Substitutions in a nanobody designed against an actinomycete carrier domain

The target is a carrier domain-containing protein from Actinomycetes, or possibly one domain of it: MSDQPTTAPVTAESIEQALLSFLEERTKTAVPPTQDLFASGLVSSMFAMELVVHLEQHYEVAIVGADLKLDNFRTVRQMTELVLRLRDASAAVGGA

The starting binder is a 112-residue nanobody: EVQLVESGGGLVQAGGSLRLSCVASGIGSLSQILAWYRQPPGNERDWVATIKLGRTYYADSVKGRFTVSRDNAKNTLYLQMNSLEPEDTATYYCWDFLLDIWGQGTLVTVSS

Predicted structure:
């Protein structure tokens, strides 16, 4: 049993809120988590590439191979799910 | 429309080297996120290497032998392949993240 965590665990909700805040700051627009960022025009092709690197650097994951596809970055929710999957794959259960 | 064109493939003896190139034709440019894949005869396409915004990543089977690079001025993606082995025999494809398109491939055959 972990002692006392002083911060909220990394969860889907916390990742989603962080990404929504990041996008709102960058785009100056409140973005629903399920909104298609590309079809809406909120995210350009260049910004999409920056998002890939942002997720890698911020969450310390590598996005390569089959994970590196545009659909994984189309909505905040999809990016949240991608990050959770990659962190789970890189973090052993019970490890630290 | 934009097409990706790979070149530089051929027949080489084991231990040899080749450099593959990929360019975009038409009015397009290669993006800053690009990859090389390969398809060995009778097998699925396998990821080989990725370059994104100057960072490089490699499959374990090629690490230390292959180098991916991008020449921004020439709008060209390269794959330098050294210490080639017969299991590197495959058709090599470049892939562009934004366009989600593949080239037609360039065949590399490594003889023992």
């Amino acid at each position: 049993m972990s002692d006392q965590p002083t911060t909220a665990p990394v969860t889907a909700e916390s990742i989603e809120q962080a990404l929504l805040s990041f996008l709102e700051e960058r785009t100056k627009t409140a973005v629903p988590p399920t909104q298609d960022l590309f079809a809406s025009g909120l995210v350009s092709s260049m910004f999409a590439m920056e998002l890939v690197v942002h997720l890698e650097q911020h969450y310390e994951v590598a996005i390569v191979g089959a994970d590196l596809k545009l659909d994984n970055f189309r909505t905040v929710r999809q990016m949240t799910e991608l990050v959770l999957r990659l962190r789970d794959a890189s973090a052993a259960v019970g490890g630290a | 429309e934009v097409q990706l064109v790979e070149s530089g493939g051929g027949l080489v003896q084991a231990g040899g080297s080749l450099r593959l190139s990929c360019v975009a034709s038409g009015i397009g440019s290669l993006s800053q996120i690009l990859a090389w894949y390969r398809q060995p005869p009778g097998n699925e396409r396998d990821w080989v290497a990725t370059i994104k915004l100057g960072r490089t990543y490699y499959a374990d089977s090629v690490k230390g032998r292959f180098t991916v690079s991008r020449d921004n001025a020439k709008n060209t993606l390269y794959l330098q392949m050294n210490s080639l082995e017969p299991e590197d025999t495959a058709t090599y494809y470049c892939w562009d993240f934004l366009l989600d398109i593949w080239g037609q491939g360039t065949l590399v055959t490594v003889s023992s």

The target site combines helical residues, notably Ser45, Met49, Val52, Val53, Glu56, Leu70 and Phe73, with a loop bearing Ile63, Val64 and Leu68. It is largely hydrophobic, with Glu56 supplying a negative charge. Numbering runs sequentially along each chain and follows no antibody scheme. Every structure, gain, loss and neutral effect described here is computed rather than measured. Each mutant is built on and compared with the current lead, initially the starting binder.

With p.Lys52Arg in CDR2, the binder is predicted to fall far short of the current lead. Binder Lys52 lies against target Val52, forms a salt bridge with target Glu56 and hydrogen-bonds to the backbone of target Ile63. The mutant cannot be placed reliably on the target. Arginine keeps the charge, so the shape of the lysine probably matters too.

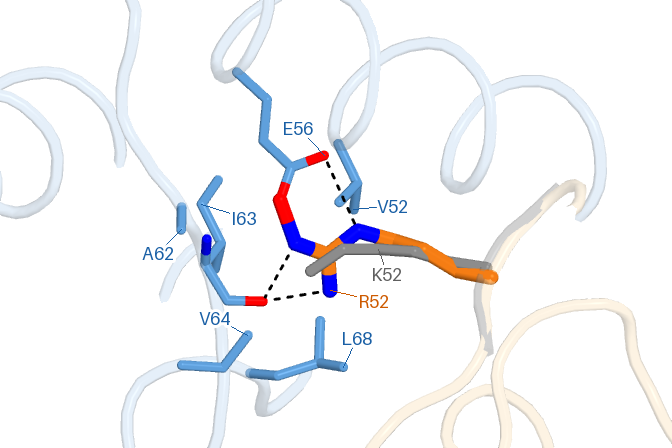
The p.Lys52Arg substitution, with the old side chain gray, the new one orange and target residues, including Glu56 and Ile63, blue. In every panel, a dashed line is a polar contact in that particular model; the text follows the consensus of the predictions, so the two can differ.

With p.Leu98Arg in CDR3, the modelled complex seems much more loosely bound. Binder Leu98 rests against target Ser45 and Met49, whereas the arginine mutant has no dependable binding geometry. A long, charged side chain may be a poor partner for the nonpolar methionine.

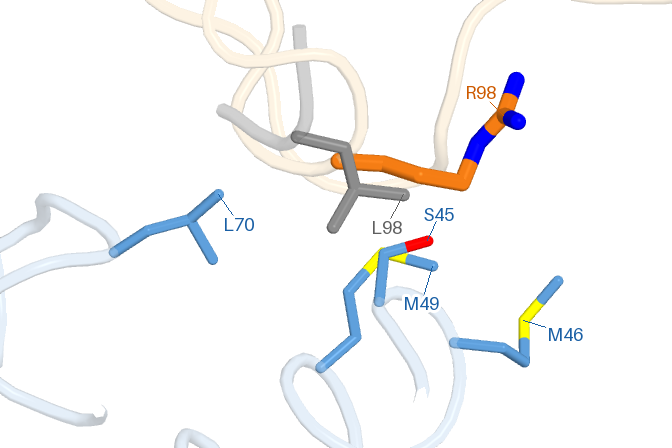
The p.Leu98Arg substitution beside target Ser45 and Met49.

Swapping in p.Lys52Arg + p.Tyr57Arg is expected to leave a far weaker binder. Binder Tyr57, in CDR2, hydrogen-bonds to target Glu56 and touches target Val64, but the mutant's contacts are uncertain. Since p.Lys52Arg alone causes a large loss, the effect of Arg57 cannot be separated.

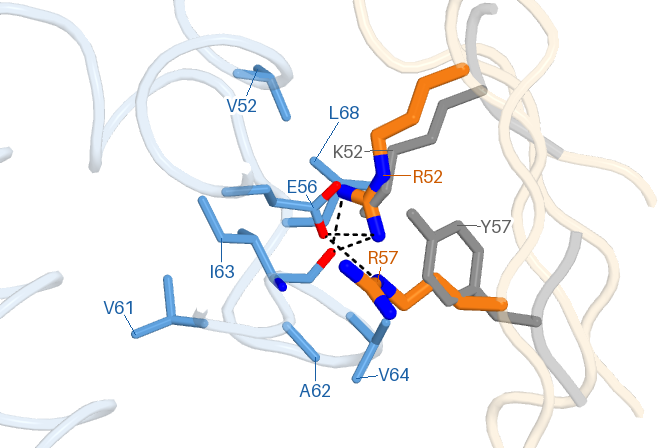
The p.Lys52Arg + p.Tyr57Arg pair near target Glu56, Ile63 and Val64.

Predicted binding under p.Arg55Phe in CDR2 is roughly preserved. Binder Arg55 only grazes target Gln57, while the phenylalanine settles against target Val53. This hydrophobic contact brings no clear advantage, and the lead keeps arginine.

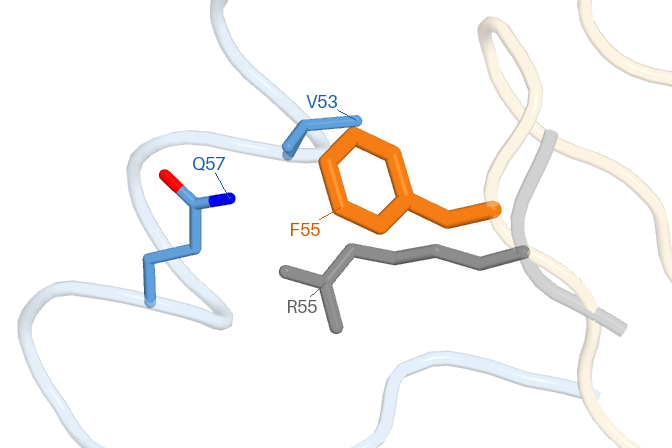
The p.Arg55Phe substitution with target Val53 and Gln57.

For the p.Tyr57Phe + p.Leu98Arg mutant, binding is expected to decrease sharply. The pair removes the hydroxyl that bonds to target Glu56 and the leucine that meets target Met49, and no trustworthy arrangement emerges. Binder Arg98 could account for the loss alone, so little is learned about Phe57.

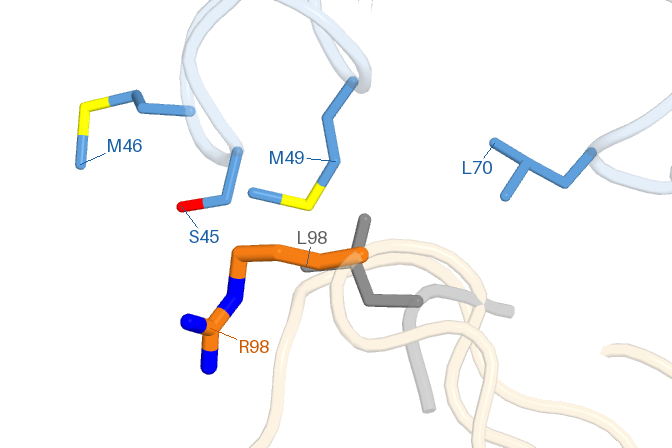
The p.Leu98Arg member of the pair, with target Ser45 and Met49.

If the binder undergoes p.Phe97Trp in CDR3, its complex is predicted to form less readily. Binder Phe97 sits among target Met49, Val52, Leu68, Lys69, Leu70 and Phe73. Tryptophan loses target Lys69 but reaches target Ala48 and hydrogen-bonds to the backbone of target Leu68. The contacts do not readily explain the decline, though the larger ring may fit less comfortably.

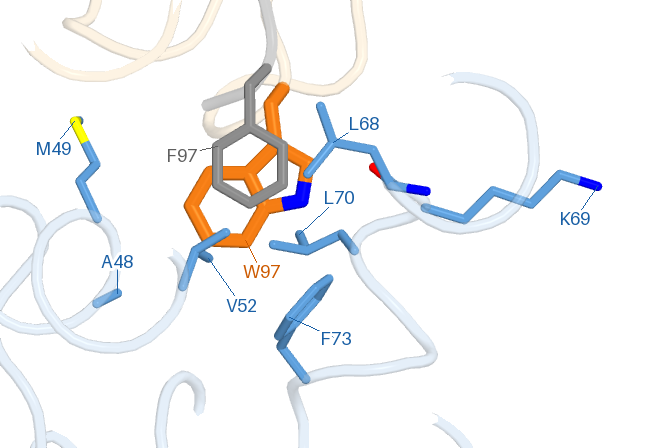
The p.Phe97Trp substitution among target Ala48, Leu68, Leu70 and Phe73.

Carrying p.Ile33Tyr in CDR1, the binder is computed to underperform the current lead by a wide margin. Binder Ile33 touches the hydrophobic target residues Met49, Val52 and Leu68. The mutant finds no well-defined position, which suggests that a bulky, hydroxyl-bearing ring is hard to accommodate here.

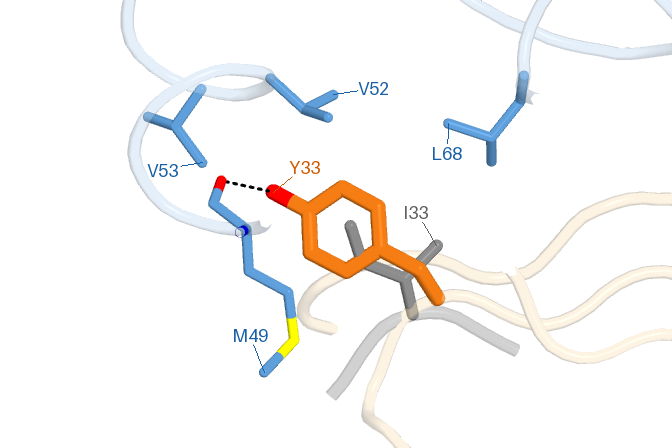
The p.Ile33Tyr substitution facing target Met49, Val52 and Leu68.

With p.Tyr57Val, the modelled complex seems more tightly bound. Valine gives up the hydrogen bond to target Glu56 but stays against target Val64. Nearby, binder Leu53 gains contact with target Glu50, and binder Arg55 with target Gln57. The hydrogen bond appears dispensable, and a smaller residue may let CDR2 sit more closely. This mutant becomes the current lead.

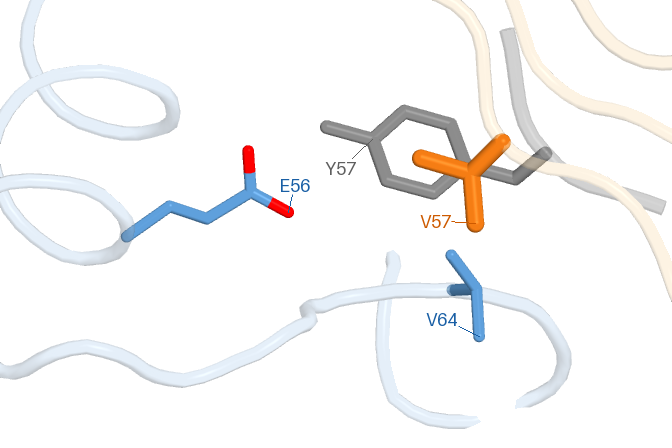
The p.Tyr57Val substitution with target Glu56 and Val64.

Introducing p.Ser31Thr + p.Gln32Phe in CDR1 is predicted to make a stronger binder. Binder Ser31 scarcely reaches target Met49, whereas Thr31 packs against it, and Phe32 keeps the contact that Gln32 makes with the same methionine. Binder Lys52 also gains target Leu68. More nonpolar surface around the methionine is a plausible cause, but neither substitution is tested alone. Both join Val57 in the lead.

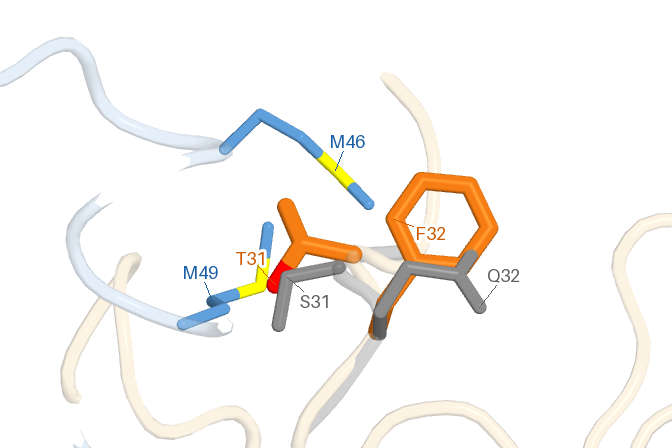
The p.Ser31Thr + p.Gln32Phe pair beside target Met46 and Met49.

Computed binding under p.Leu98Tyr is severely impaired. The tyrosine keeps target Ser45 but leaves Met49 for target Phe38, Val43, Ser44 and Ala48, bonding to the Val43 backbone. Meanwhile binder Lys52 loses its hydrogen bond to target Ile63 and its packing against target Glu56 and Leu68. Accommodating the ring seems to disturb more valuable interactions elsewhere.

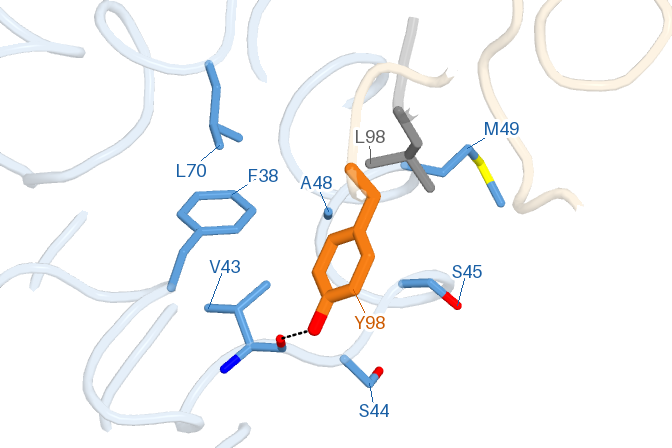
The p.Leu98Tyr substitution with target Phe38, Val43, Ser45 and Met49.

Once p.Val57Asp is introduced, binding is expected to increase relative to the current lead. Aspartate retains the contact with target Val64 but brings a negative charge near target Glu56, normally a liability. However, binder Arg55 now forms a salt bridge with that glutamate. The aspartate may help position the arginine, offsetting the repulsion. Asp57 is carried forward.

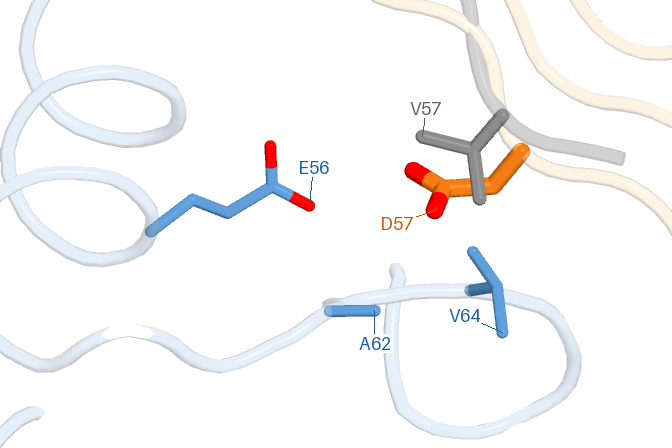
The p.Val57Asp substitution near target Glu56, Ala62 and Val64.

If the binder takes p.Leu53Pro in CDR2, its complex is predicted to form far less readily. Binder Leu53 lies against target Glu50 and Val53, while proline only brushes the valine. Binder Arg55 also loses its salt bridge. Proline's short reach and constrained backbone may both contribute.

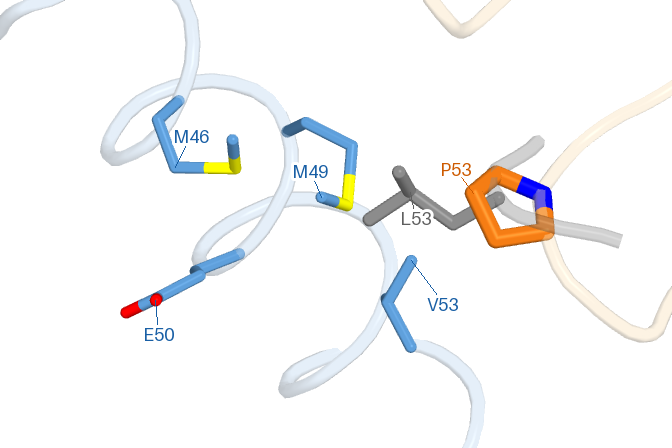
The p.Leu53Pro substitution opposite target Glu50 and Val53.

With p.Phe97Tyr, the binder is predicted to trail the current lead. Tyrosine keeps the ring's contacts and adds target Met49, which Phe97 no longer touches in this lead. However, binder Lys52 loses target Leu68, and binder Arg55 loses target Val53 and Gln57. The hydroxyl may be costly to bury in such nonpolar surroundings.

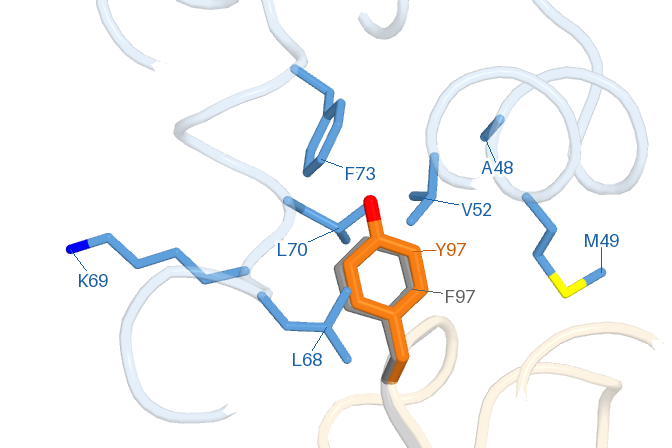
The p.Phe97Tyr substitution among target Met49, Val52, Leu68 and Phe73.

With p.Arg55His + p.Phe97Tyr, the modelled complex appears looser. Binder His55 touches target Val53 but lacks the arginine's salt bridge to target Glu56 and contact with target Gln57. Binder Tyr97 has the same partners as phenylalanine. Because p.Phe97Tyr is unfavorable alone, the histidine's share is unclear.

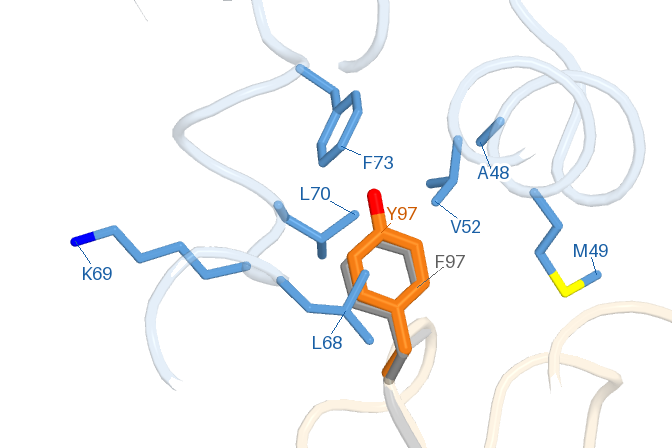
The p.Phe97Tyr member of the pair, with target Val52, Leu68 and Phe73.

Swapping in p.Leu98Lys is expected to weaken the binder greatly. Lysine keeps the leucine's contacts with target Ser45 and Met49 and adds target Met46, but binder Arg55 loses its salt bridge and binder Leu53 parts from target Glu50. As with arginine at this position, a charge beside the methionine is probably unwelcome.

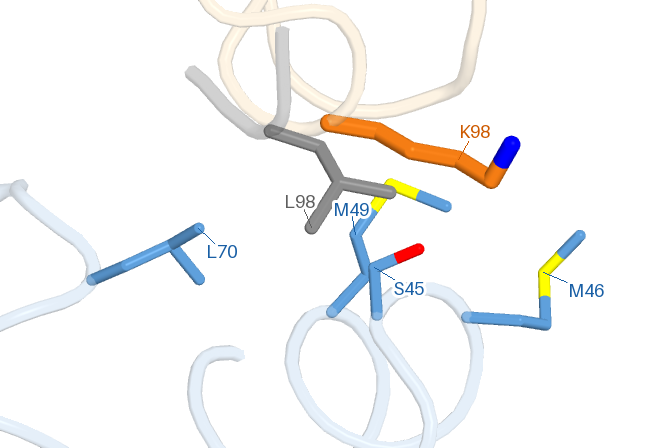
The p.Leu98Lys substitution beside target Ser45, Met46 and Met49.

Predicted binding under p.Leu98Ala is impaired. Alanine still touches target Ser45 and Met49, but binder Leu53 loses target Glu50 and Val53, and binder Lys52 loses target Leu68. The penalty is milder than for lysine, suggesting that alanine has suitable chemistry but too little bulk.

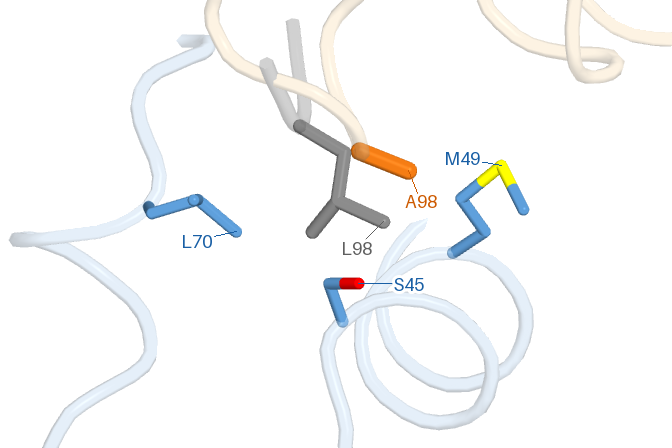
The p.Leu98Ala substitution with target Ser45, Met49 and Leu70.

For the p.Thr31Leu + p.Arg55Gln mutant, binding is expected to drop steeply. Binder Thr31 rests on target Met49, whereas Leu31 makes no consistent contact. Binder Gln55 replaces the salt bridge to target Glu56 with a hydrogen bond and loses target Val53 and Gln57. Either substitution, or both, could be responsible.

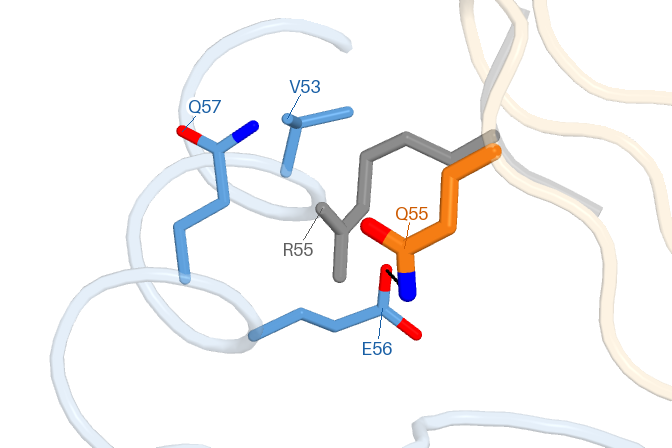
The p.Arg55Gln member of the pair, with target Val53, Glu56 and Gln57.

If the binder undergoes p.Leu53Ile, its complex is predicted to form much less readily. The leucine's contacts with target Glu50 and Val53 disappear, and isoleucine finds no lasting partner. Binder Arg55 also shifts away from target Val53 and Gln57. The two isomers are similarly hydrophobic, so branching nearer the backbone probably spoils the fit.

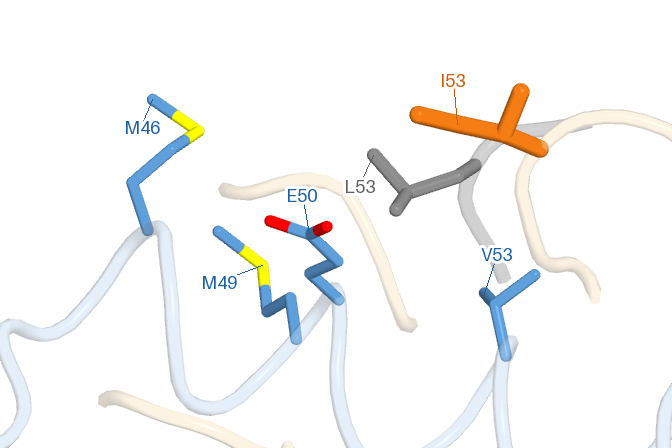
The p.Leu53Ile substitution facing target Glu50 and Val53.

The best design overall carries p.Ser31Thr + p.Gln32Phe + p.Tyr57Asp, has a confidently modelled interface and is predicted to bind far better than the starting nanobody: EVQLVESGGGLVQAGGSLRLSCVASGIGSLTFILAWYRQPPGNERDWVATIKLGRTDYADSVKGRFTVSRDNAKNTLYLQMNSLEPEDTATYYCWDFLLDIWGQGTLVTVSS

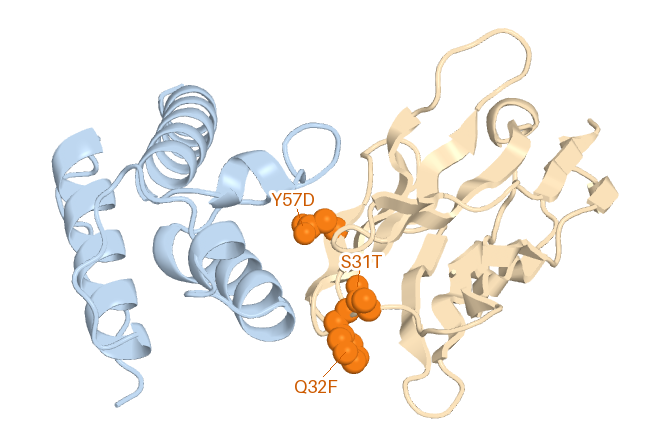
The final complex, with the target pale blue, the binder pale orange and the side chains that differ from the start as orange spheres.

The predictions favor a binder that covers this target's hydrophobic surface with closely fitted side chains. Binder Thr31 and Phe32, favored as a pair, meet target Met49, as do the aliphatic binder residues Ile33 and Leu98. Binder Phe97 offers a plain phenyl ring to target Val52, Leu68, Leu70 and Phe73, and binder Leu53 reaches target Glu50 and Val53. Binder Trp47 and Trp95 lie against the target loop, although their importance is untested.

Around target Glu56, the predictions favor binder Lys52, with its salt bridge and backbone hydrogen bond, and a small residue at binder position 57, preferably aspartate, alongside which binder Arg55 also pairs with the glutamate. They disfavor tyrosine at binder position 33, enlarged rings at 97, and positive charge, an aromatic ring or a shortened side chain at 98. Proline at binder position 53 is likewise disfavored, and even the seemingly conservative p.Lys52Arg and p.Leu53Ile carry large predicted penalties.